# Fitting a helical minibinder to the surface of RimM

The binder covers a broad surface of β-strands and loops on the ribosome maturation factor RimM from Bacillota, where hydrophobic patches alternate with charged side chains. It is an 83-residue minibinder that lays two helices and their connecting loop across this surface.

Target sequence: MDRNELITIGVIVAPHGVRGDLRIMPQTDFPDRFLTMDACYIDGKEYHITSARYHKQFILATFKEVPDRNAAELMARKEIQVPRDELVELPEGRYYIFDIIGLTVEDTKGNVLGTVSDVLQPGANDVYVVKQEGQPDLLLPVLEHVILDIDIEGGKIIADPPEWI

Starting binder: SYLERELRDLQIYLADNIKRYNQYKSVYKELEEEDEDDEDVNEADIQAAMEYLAKRMKQYEQLIVFYKREIKETKEAIKEENQ

Modelled complex:
């Protein structure tokens, strides 16, 4: 697999109909790309677009790998990603989203806060979503004073969570 | 300076999160207006999508409050540094 950074261009919000259509909320300034692109990544796997059309502000699309509604139901809430146009290695200190999901998050005292379940990409600064047992998800903006250490091989992140209001 | 760069970055992050919040809000409102008589529109799918969007909107609201506070604190630190 190429090690290009993946960027999110849309979110699958629901199935549509019974033939495997997916209702996609675009998250790119150029949503027309859905109408002409051949492939994308979902959960780090390559998917192939077979049709796409607008429905108001949504894209309704079909994928070779999503042949019916049963398959489409499994795709809800997943992000659609593409590589950056340029092939570059990630700068030191940057990580692929799929390497971050699943890591255990601890505070500076060693208390386990939870596990990374998702990464939000609103723009220039990512946010890790940490699933906590029996509590609302914890949001950790990737800032130097919030994310203190990332150990991919050790499977953990050390964080100093912000005080939430 | 370092603080001035940090302030500029935080302002970008705030704007990004406001844009995302507004996008989710717009999509949420559109799903509320979907035609339930359309055979391709499943009410349970629409409801689940709206619940997902509402959760994300709440998360972006929290982030917006957080970045506003970080901006305020950074501006205060810049003022103190410049005295």
């Amino acid at each position: 697999m190429d090690r290009n950074e993946l960027i999110t261009i849309g979110v699958i919000v629901a199935p549509h109909g019974v033939r495997g259509d997916l209702r996609i909320m675009p998250q790119t300034d150029f949503p027309d790309r859905f109408l002409t692109m051949d492939a994308c990544y979902i959960d780090g796997k390559e998917y192939h677009i077979t049709s796409a059309r607008y429905h108001k502000q949504f894209i309704l699309a079909t994928f070779k790998e999503v042949p019916d509604r049963n398959a489409a139901e499994l795709m809800a809430r997943k992000e659609i990603q593409v590589p950056r146009d340029e092939l570059v290695e990630l700068p030191e200190g940057r990580y692929y989203i799929f390497d971050i999901i699943g890591l255990t998050v601890e505070d500076t005292k060693g208390n386990v806060l939870g596990t990374v379940s998702d990464v939000l990409q609103p723009g220039a600064n990512d946010v890790y979503v940490v699933k906590q047992e029996g509590q609302p998800d914890l949001l950790l903006p990737v800032l130097e004073h919030v994310i203190l250490d990332i150990d991919i091989e050790g499977g953990k992140i050390i964080a100093d969570p912000p005080e939430w209001i | 300076s370092y603080l001035e760069r940090e302030l500029r970055d935080l302002q970008i992050y705030l704007a990004d999160n406001i844009k995302r919040y507004n996008q989710y809000k717009s999509v949420y409102k559109e799903l509320e207006e979907e035609d339930e008589d359309d055979e391709d529109v499943n009410e349970a799918d629409i409801q689940a999508a709206m619940e997902y969007l509402a959760k994300r909107m709440k998360q972006y609201e929290q982030l917006i409050v957080f970045y506003k506070r970080e901006i305020k604190e950074t501006k205060e630190a810049i003022k103190e540094e410049n005295q």

All structures and outcomes here are computed, so each change in binding is a prediction rather than a measurement. Every trial is compared with the baseline, the best design up to that point. Residues belong to the binder unless marked as RimM's or the target's.

## The connecting loop and the first helix

Trial 1 makes the loop replacement N42→L, and predicted affinity is about the same. The asparagine only grazes target R69, and leucine merely brushes target G17, V18 and R69, apparently finding no pocket to fill. N42 stays.

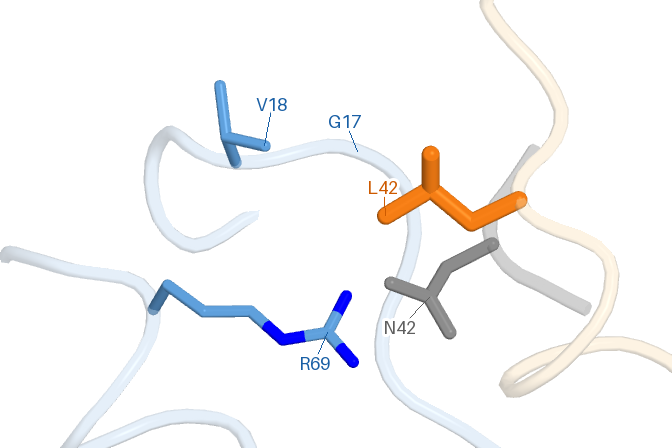
N42→L near target G17, V18 and R69, with the old side chain gray, the new one orange and target residues blue. Each close-up shows one of several predicted models, with close polar atoms joined by dashes; the discussion ignores those that don't recur across predictions.

Trial 2, L10→F/D45→I, is predicted to bind better. On the first helix, L10 has no steady partner, whereas the larger phenylalanine reaches RimM L143. On the second, isoleucine gives up the aspartate's salt bridge to RimM R69, stays against P15 and adds contact with E73. Added nonpolar packing is a plausible cause, though neither replacement can be credited alone. Both enter the baseline.

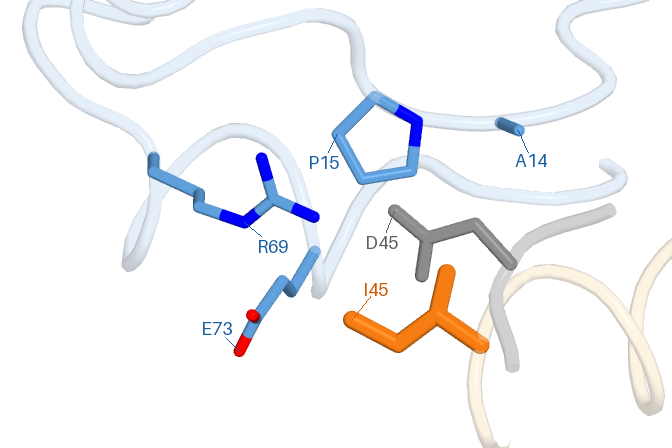
D45→I beside target A14, P15, R69 and E73.

In trial 3, E34→D on the first helix leaves the ranking essentially unchanged. Glutamate pairs with target R23 and K56, while the shorter aspartate reaches only K56. Binder D37 gains its own salt bridge to that lysine, perhaps compensating. The baseline keeps E34.

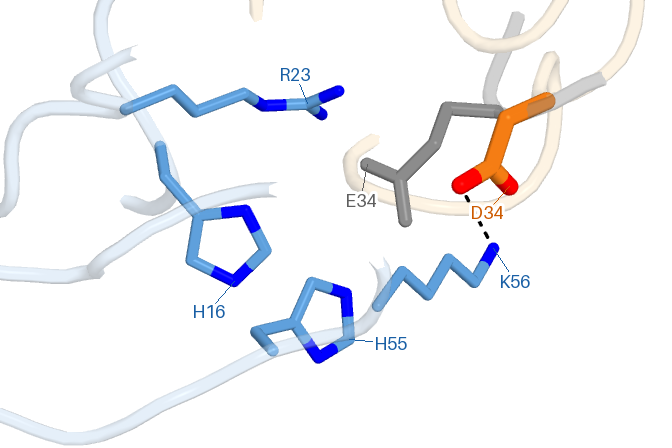
E34→D with target H16, R23, H55 and K56.

## The second helix over the strands

Trial 4 combines Y52→D/R56→L and ranks about level with the baseline. Tyrosine's packing against RimM V11 and R77 gives way to a salt bridge with R77. Leucine loses the arginine's bridge to RimM D118 and only skims L120. Gains and losses may cancel, and the pair is not kept.

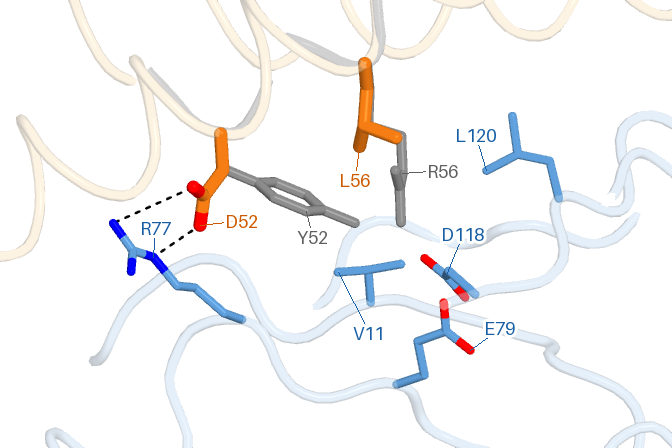
Y52→D/R56→L among target V11, R77, E79, D118 and L120.

With L53→V, trial 5 is predicted to bind more tightly. Leucine makes only glancing contact with target V13, valine has no steady partner, and binder E30 stops resting against target K56. These contacts do not explain the gain. V53 is carried forward.

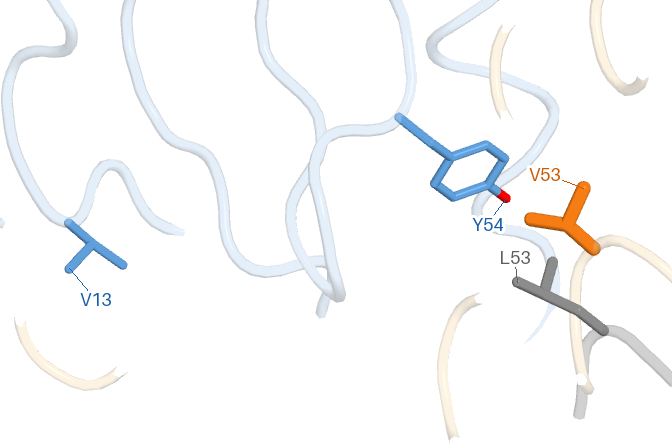
L53→V near target V13 and Y54.

## Around RimM's P122 loop

Trial 6 tests D16→N on the first helix, and predicted affinity is lower. Both side chains lie against target P122 and G123, but asparagine loses the hydrogen bond to the A124 backbone. Since the two are similar in shape, the carboxylate seems to suit this loop better than an amide. D16 remains.

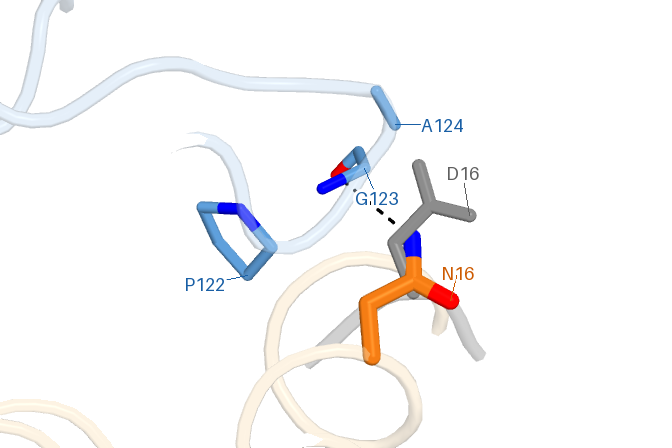
D16→N against target P122, G123 and A124.

Trial 7, R20→V/Y60→L, changes one residue on each helix and ranks higher. Valine forfeits the arginine's hydrogen bonds to the backbone of RimM Q121 and P122, but still meets P122 and adds Q57. Leucine keeps the tyrosine's contact with RimM P122 while losing L120.

The binder also shifts, bringing its Q23 against target K56 and into a hydrogen bond with target Q57, which binder Y24 now touches too. Smaller nonpolar side chains around the proline may let the helices settle differently, though their separate contributions are unknown. Both join the baseline.

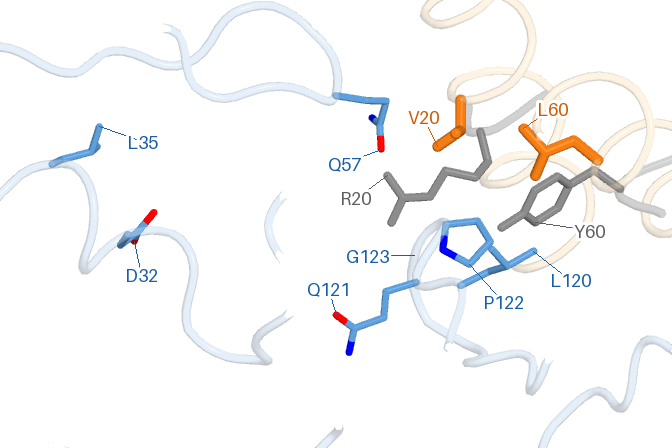
R20→V/Y60→L with target D32, L35, Q57, L120, Q121, P122 and G123.

## The strand surfaces and RimM's K56 turn

Trial 8 puts I46→L/L63→Y into the second helix, and the design is far less likely to bind, by the model. In the baseline, I46 only grazes target R69, while L63 nestles against target V127 and L139. The variant cannot be placed reliably, so its contacts are unknown. A bulky, polar-tipped tyrosine may fit that hydrophobic patch poorly, but the change at 46 could contribute. Neither is kept.

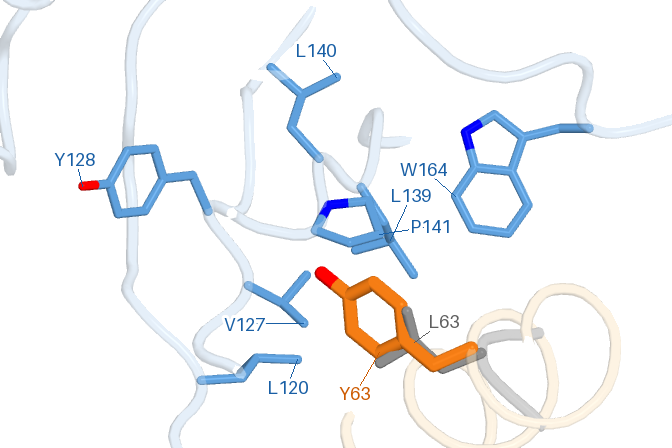
L63→Y, laid onto the earlier design's pose, near target V127, L139, P141 and W164.

V53→F, in trial 9, is predicted to bind worse. The ring turns valine's marginal contact with RimM F58 into real packing, yet binder V20 loses RimM Q57, and binder Q23 loses both K56 and Q57. Extra bulk here may ease the first helix away from that turn. V53 stays.

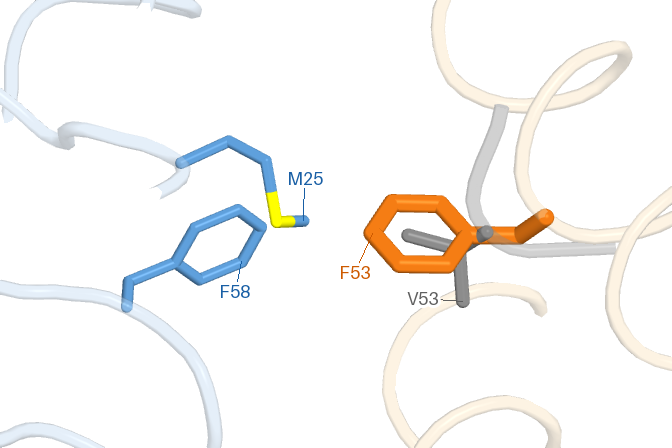
V53→F beside target M25 and F58.

For trial 10, S26→G/E76→Q, predicted affinity hardly moves. Glycine on the first helix loses serine's hydrogen bond and most of its contact with target K56. Position 76, far along the second helix, has no steady partner in either form. The serine's bond looks dispensable, and the baseline is unchanged.

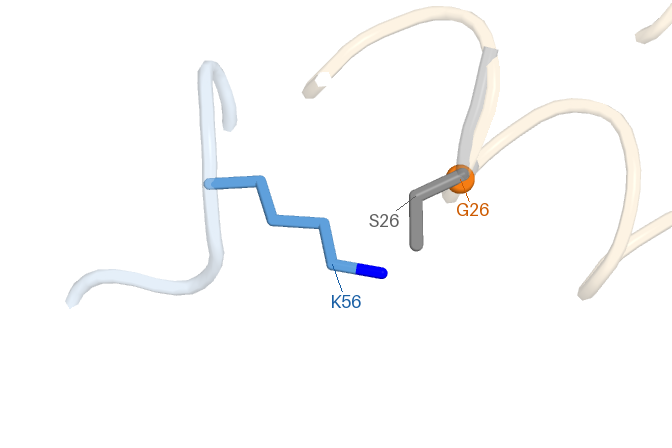
S26→G next to target K56.

Trial 11 introduces R56→E/Q59→N on the second helix and ranks far lower. Baseline R56 pairs with RimM D118 and leans on L120, while Q59 lies across RimM L120 and L139. No dependable pose emerges for the variant. Trial 4 tolerates losing that salt bridge, albeit on an earlier baseline, so likelier causes are repulsion between two acids, the shorter reach at 59, or both. The pair is dropped.

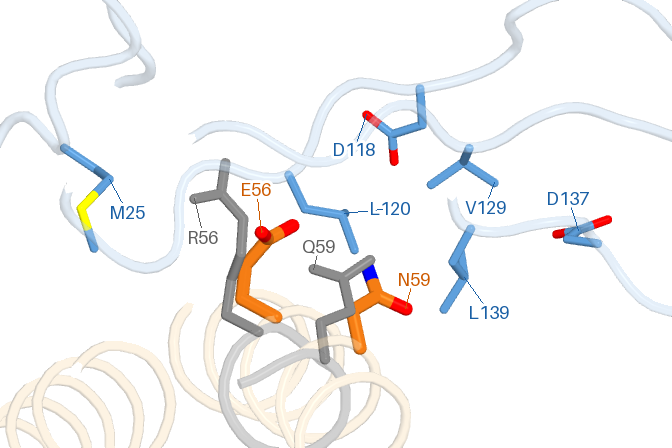
R56→E/Q59→N with target M25, D118, L120, V129, D137 and L139.

In trial 12, V27→F on the first helix is predicted to bind much more weakly. Valine sits against target K56 and F58, whereas phenylalanine meets M25, P26, Q57 and F58 in a shifted pose. New polar contacts appear, including a salt bridge from binder K19 to target D29, but V20 and Q23 lose their hold on the target's turn, as in trial 9. The ring seems too large for the baseline arrangement, and V27 is retained.

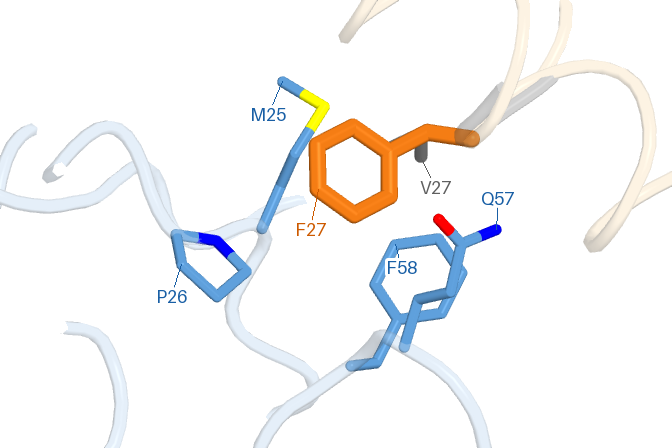
V27→F with target M25, P26, Q57 and F58, the old binder laid onto the new pose.

Trial 13 pairs E30→Q/V41→W, and predicted affinity is far lower. On the first helix, E30 forms salt bridges with RimM R23 and K56 and a hydrogen bond with H55, while neutral glutamine only brushes Q57. In the loop, V41 skims RimM R69 and E73, but tryptophan lies against V13, A14, R23 and F58. The pose shifts, and V20 and Q23 again let go of the turn. Lost charge and added bulk are both plausible causes, and neither replacement is kept.

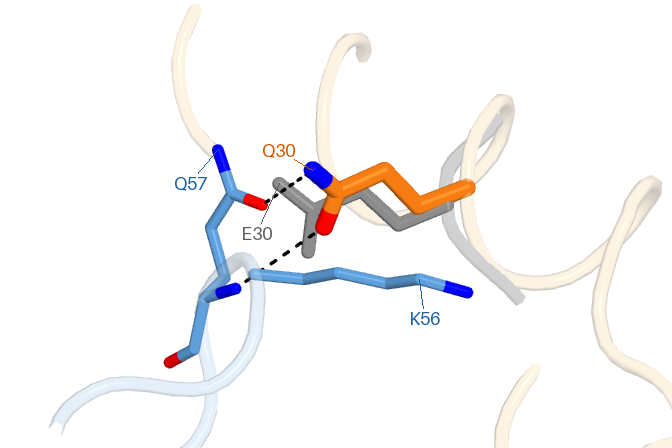
E30→Q near target K56 and Q57, the old binder laid onto the new pose.

## RimM's A124 loop and E73 helix

Trial 14, Y13→L/N17→V on the first helix, ranks lower. Position 13 still contacts target A124 and N125, and position 17 still meets target P122. The losses are nearby: D16 and Y67 no longer hydrogen-bond to target A124 and N125 respectively, and L60 leaves target P122. The original pair may help position its neighbours, and it stays.

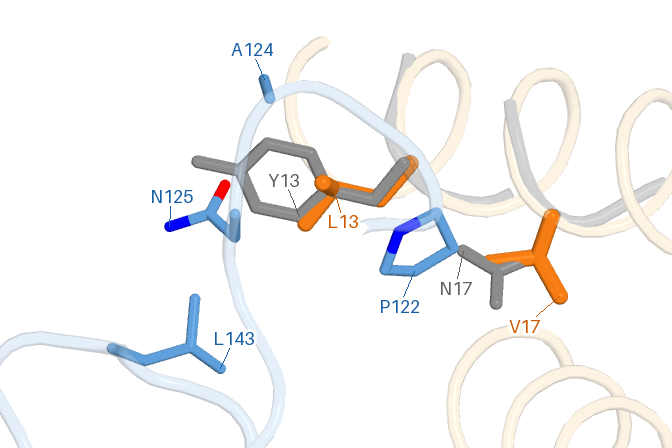
Y13→L/N17→V with target P122, A124, N125 and L143.

With E34→N/V41→Y, trial 15 is less likely to bind, by the model. In the current pose, E34 hydrogen-bonds to the backbone of RimM G17 and pairs with R69. The shorter, uncharged asparagine holds neither, and tyrosine in the loop only grazes RimM R69 and E73, as valine does. Losing the glutamate is the more visible explanation, though it is not isolated. The baseline stands.

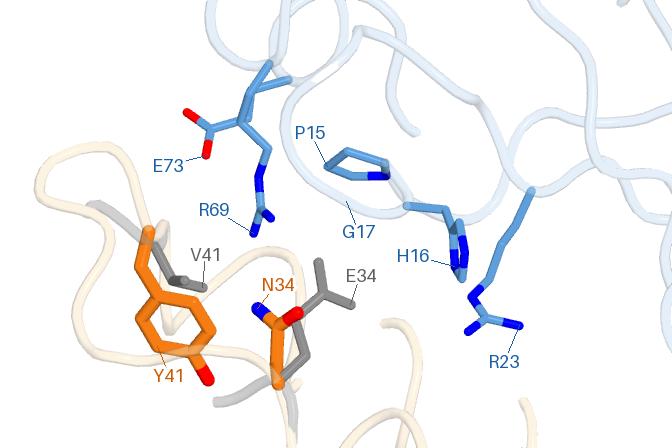
E34→N/V41→Y among target P15, H16, G17, R23, R69 and E73.

Trial 16 makes I45→Y/Q59→V on the second helix and is predicted to bind worse. Tyrosine keeps contact with target E73 and A76 and gains a hydrogen bond to the E73 backbone, but leaves P15. Valine retains glutamine's partners, target L120 and L139. Elsewhere, Q62 loses target W164, and E34 exchanges its bond to target G17 for a bridge to R23. Lost packing may outweigh the new polar contacts, and both replacements are discarded.

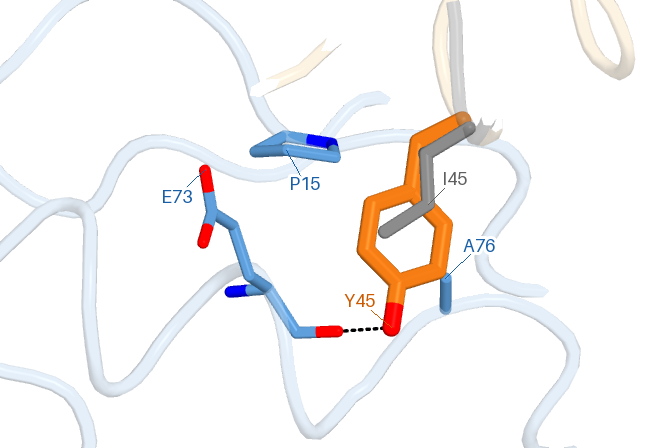
I45→Y beside target P15, E73 and A76.

Trial 17 tries D16→S on the first helix, and predicted affinity is lower. Serine hydrogen-bonds to the backbone of both RimM P122 and A124, although it loses the aspartate's packing against G123. A bond to A124 is therefore not enough. Together with trial 6, this suggests that the carboxylate itself matters. D16 is kept.

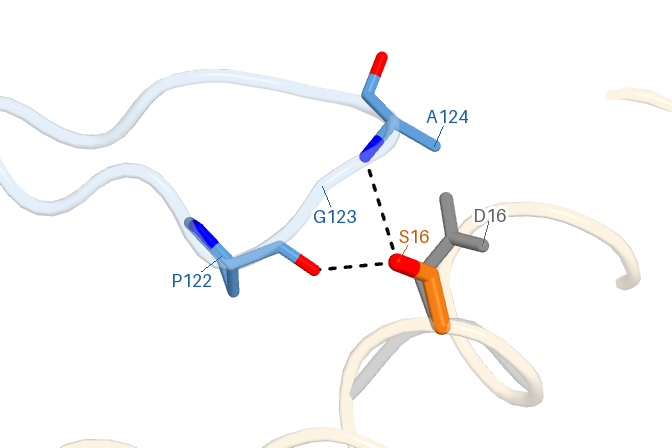
D16→S against target P122, G123 and A124.

Trial 18, M50→K on the second helix, ranks about the same. Neither side chain has a steady target contact, which probably explains the tolerance. E34 and Q62 change contacts just as in trial 16, so those changes alone are unlikely to explain that trial's decline. M50 stays.

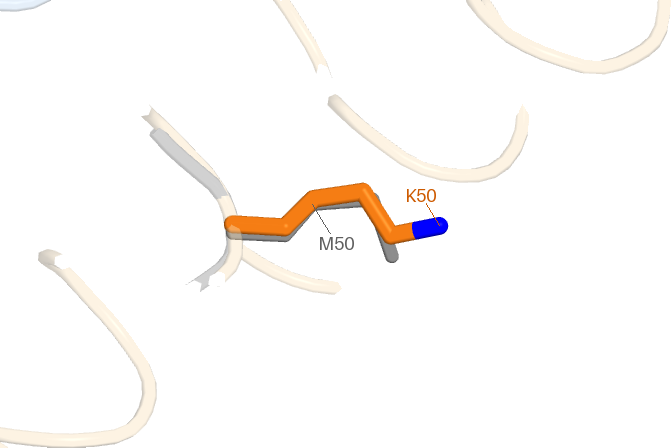
M50→K, with no target residue close enough to be drawn.

## What RimM wants from a binder

The best design is the baseline from trial 7, carrying L10→F/R20→V/D45→I/L53→V/Y60→L. It ranks far higher than the start, and its interface is predicted with confidence.

Final binder: SYLERELRDFQIYLADNIKVYNQYKSVYKELEEEDEDDEDVNEAIIQAAMEYVAKRMKQLEQLIVFYKREIKETKEAIKEENQ

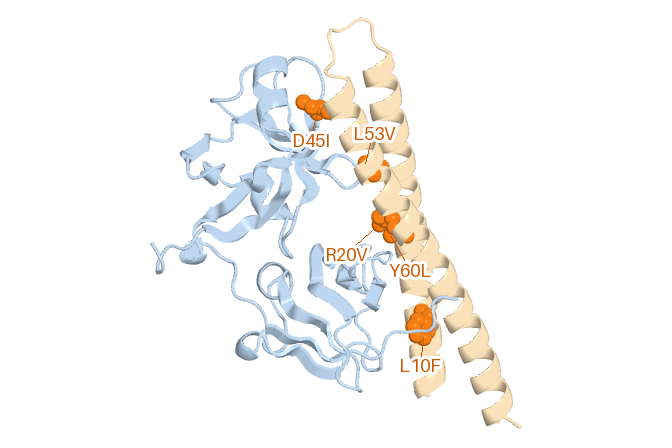
The final complex, with the target pale blue, the binder pale orange and side chains that differ from the start as orange spheres.

The predictions favor compact hydrophobic side chains at binder positions 20 and 60 around RimM P122. Along the same target loop, they favor aspartate at 16 and retaining the Y13 and N17 pair, with Y67 hydrogen-bonding to RimM N125. Nonpolar contacts extend the interface: F10 on RimM L143, I45 on P15, L63 on V127 and L139, and F66 on the patch around P141 and W164. Glutamates at 30 and 34 complement the target's R23, K56 and R69, although the evidence for needing their charge comes from paired replacements.

The predictions also favor small side chains, here valine, at 27 and 53. Phenylalanine at either position is best avoided, since it adds local contacts while detaching V20 and Q23 from the target's K56 turn. Paired trials add more tentative warnings against aromatics at 41, 45 and 63, shorter side chains at 59, and an acid at 56 facing RimM D118.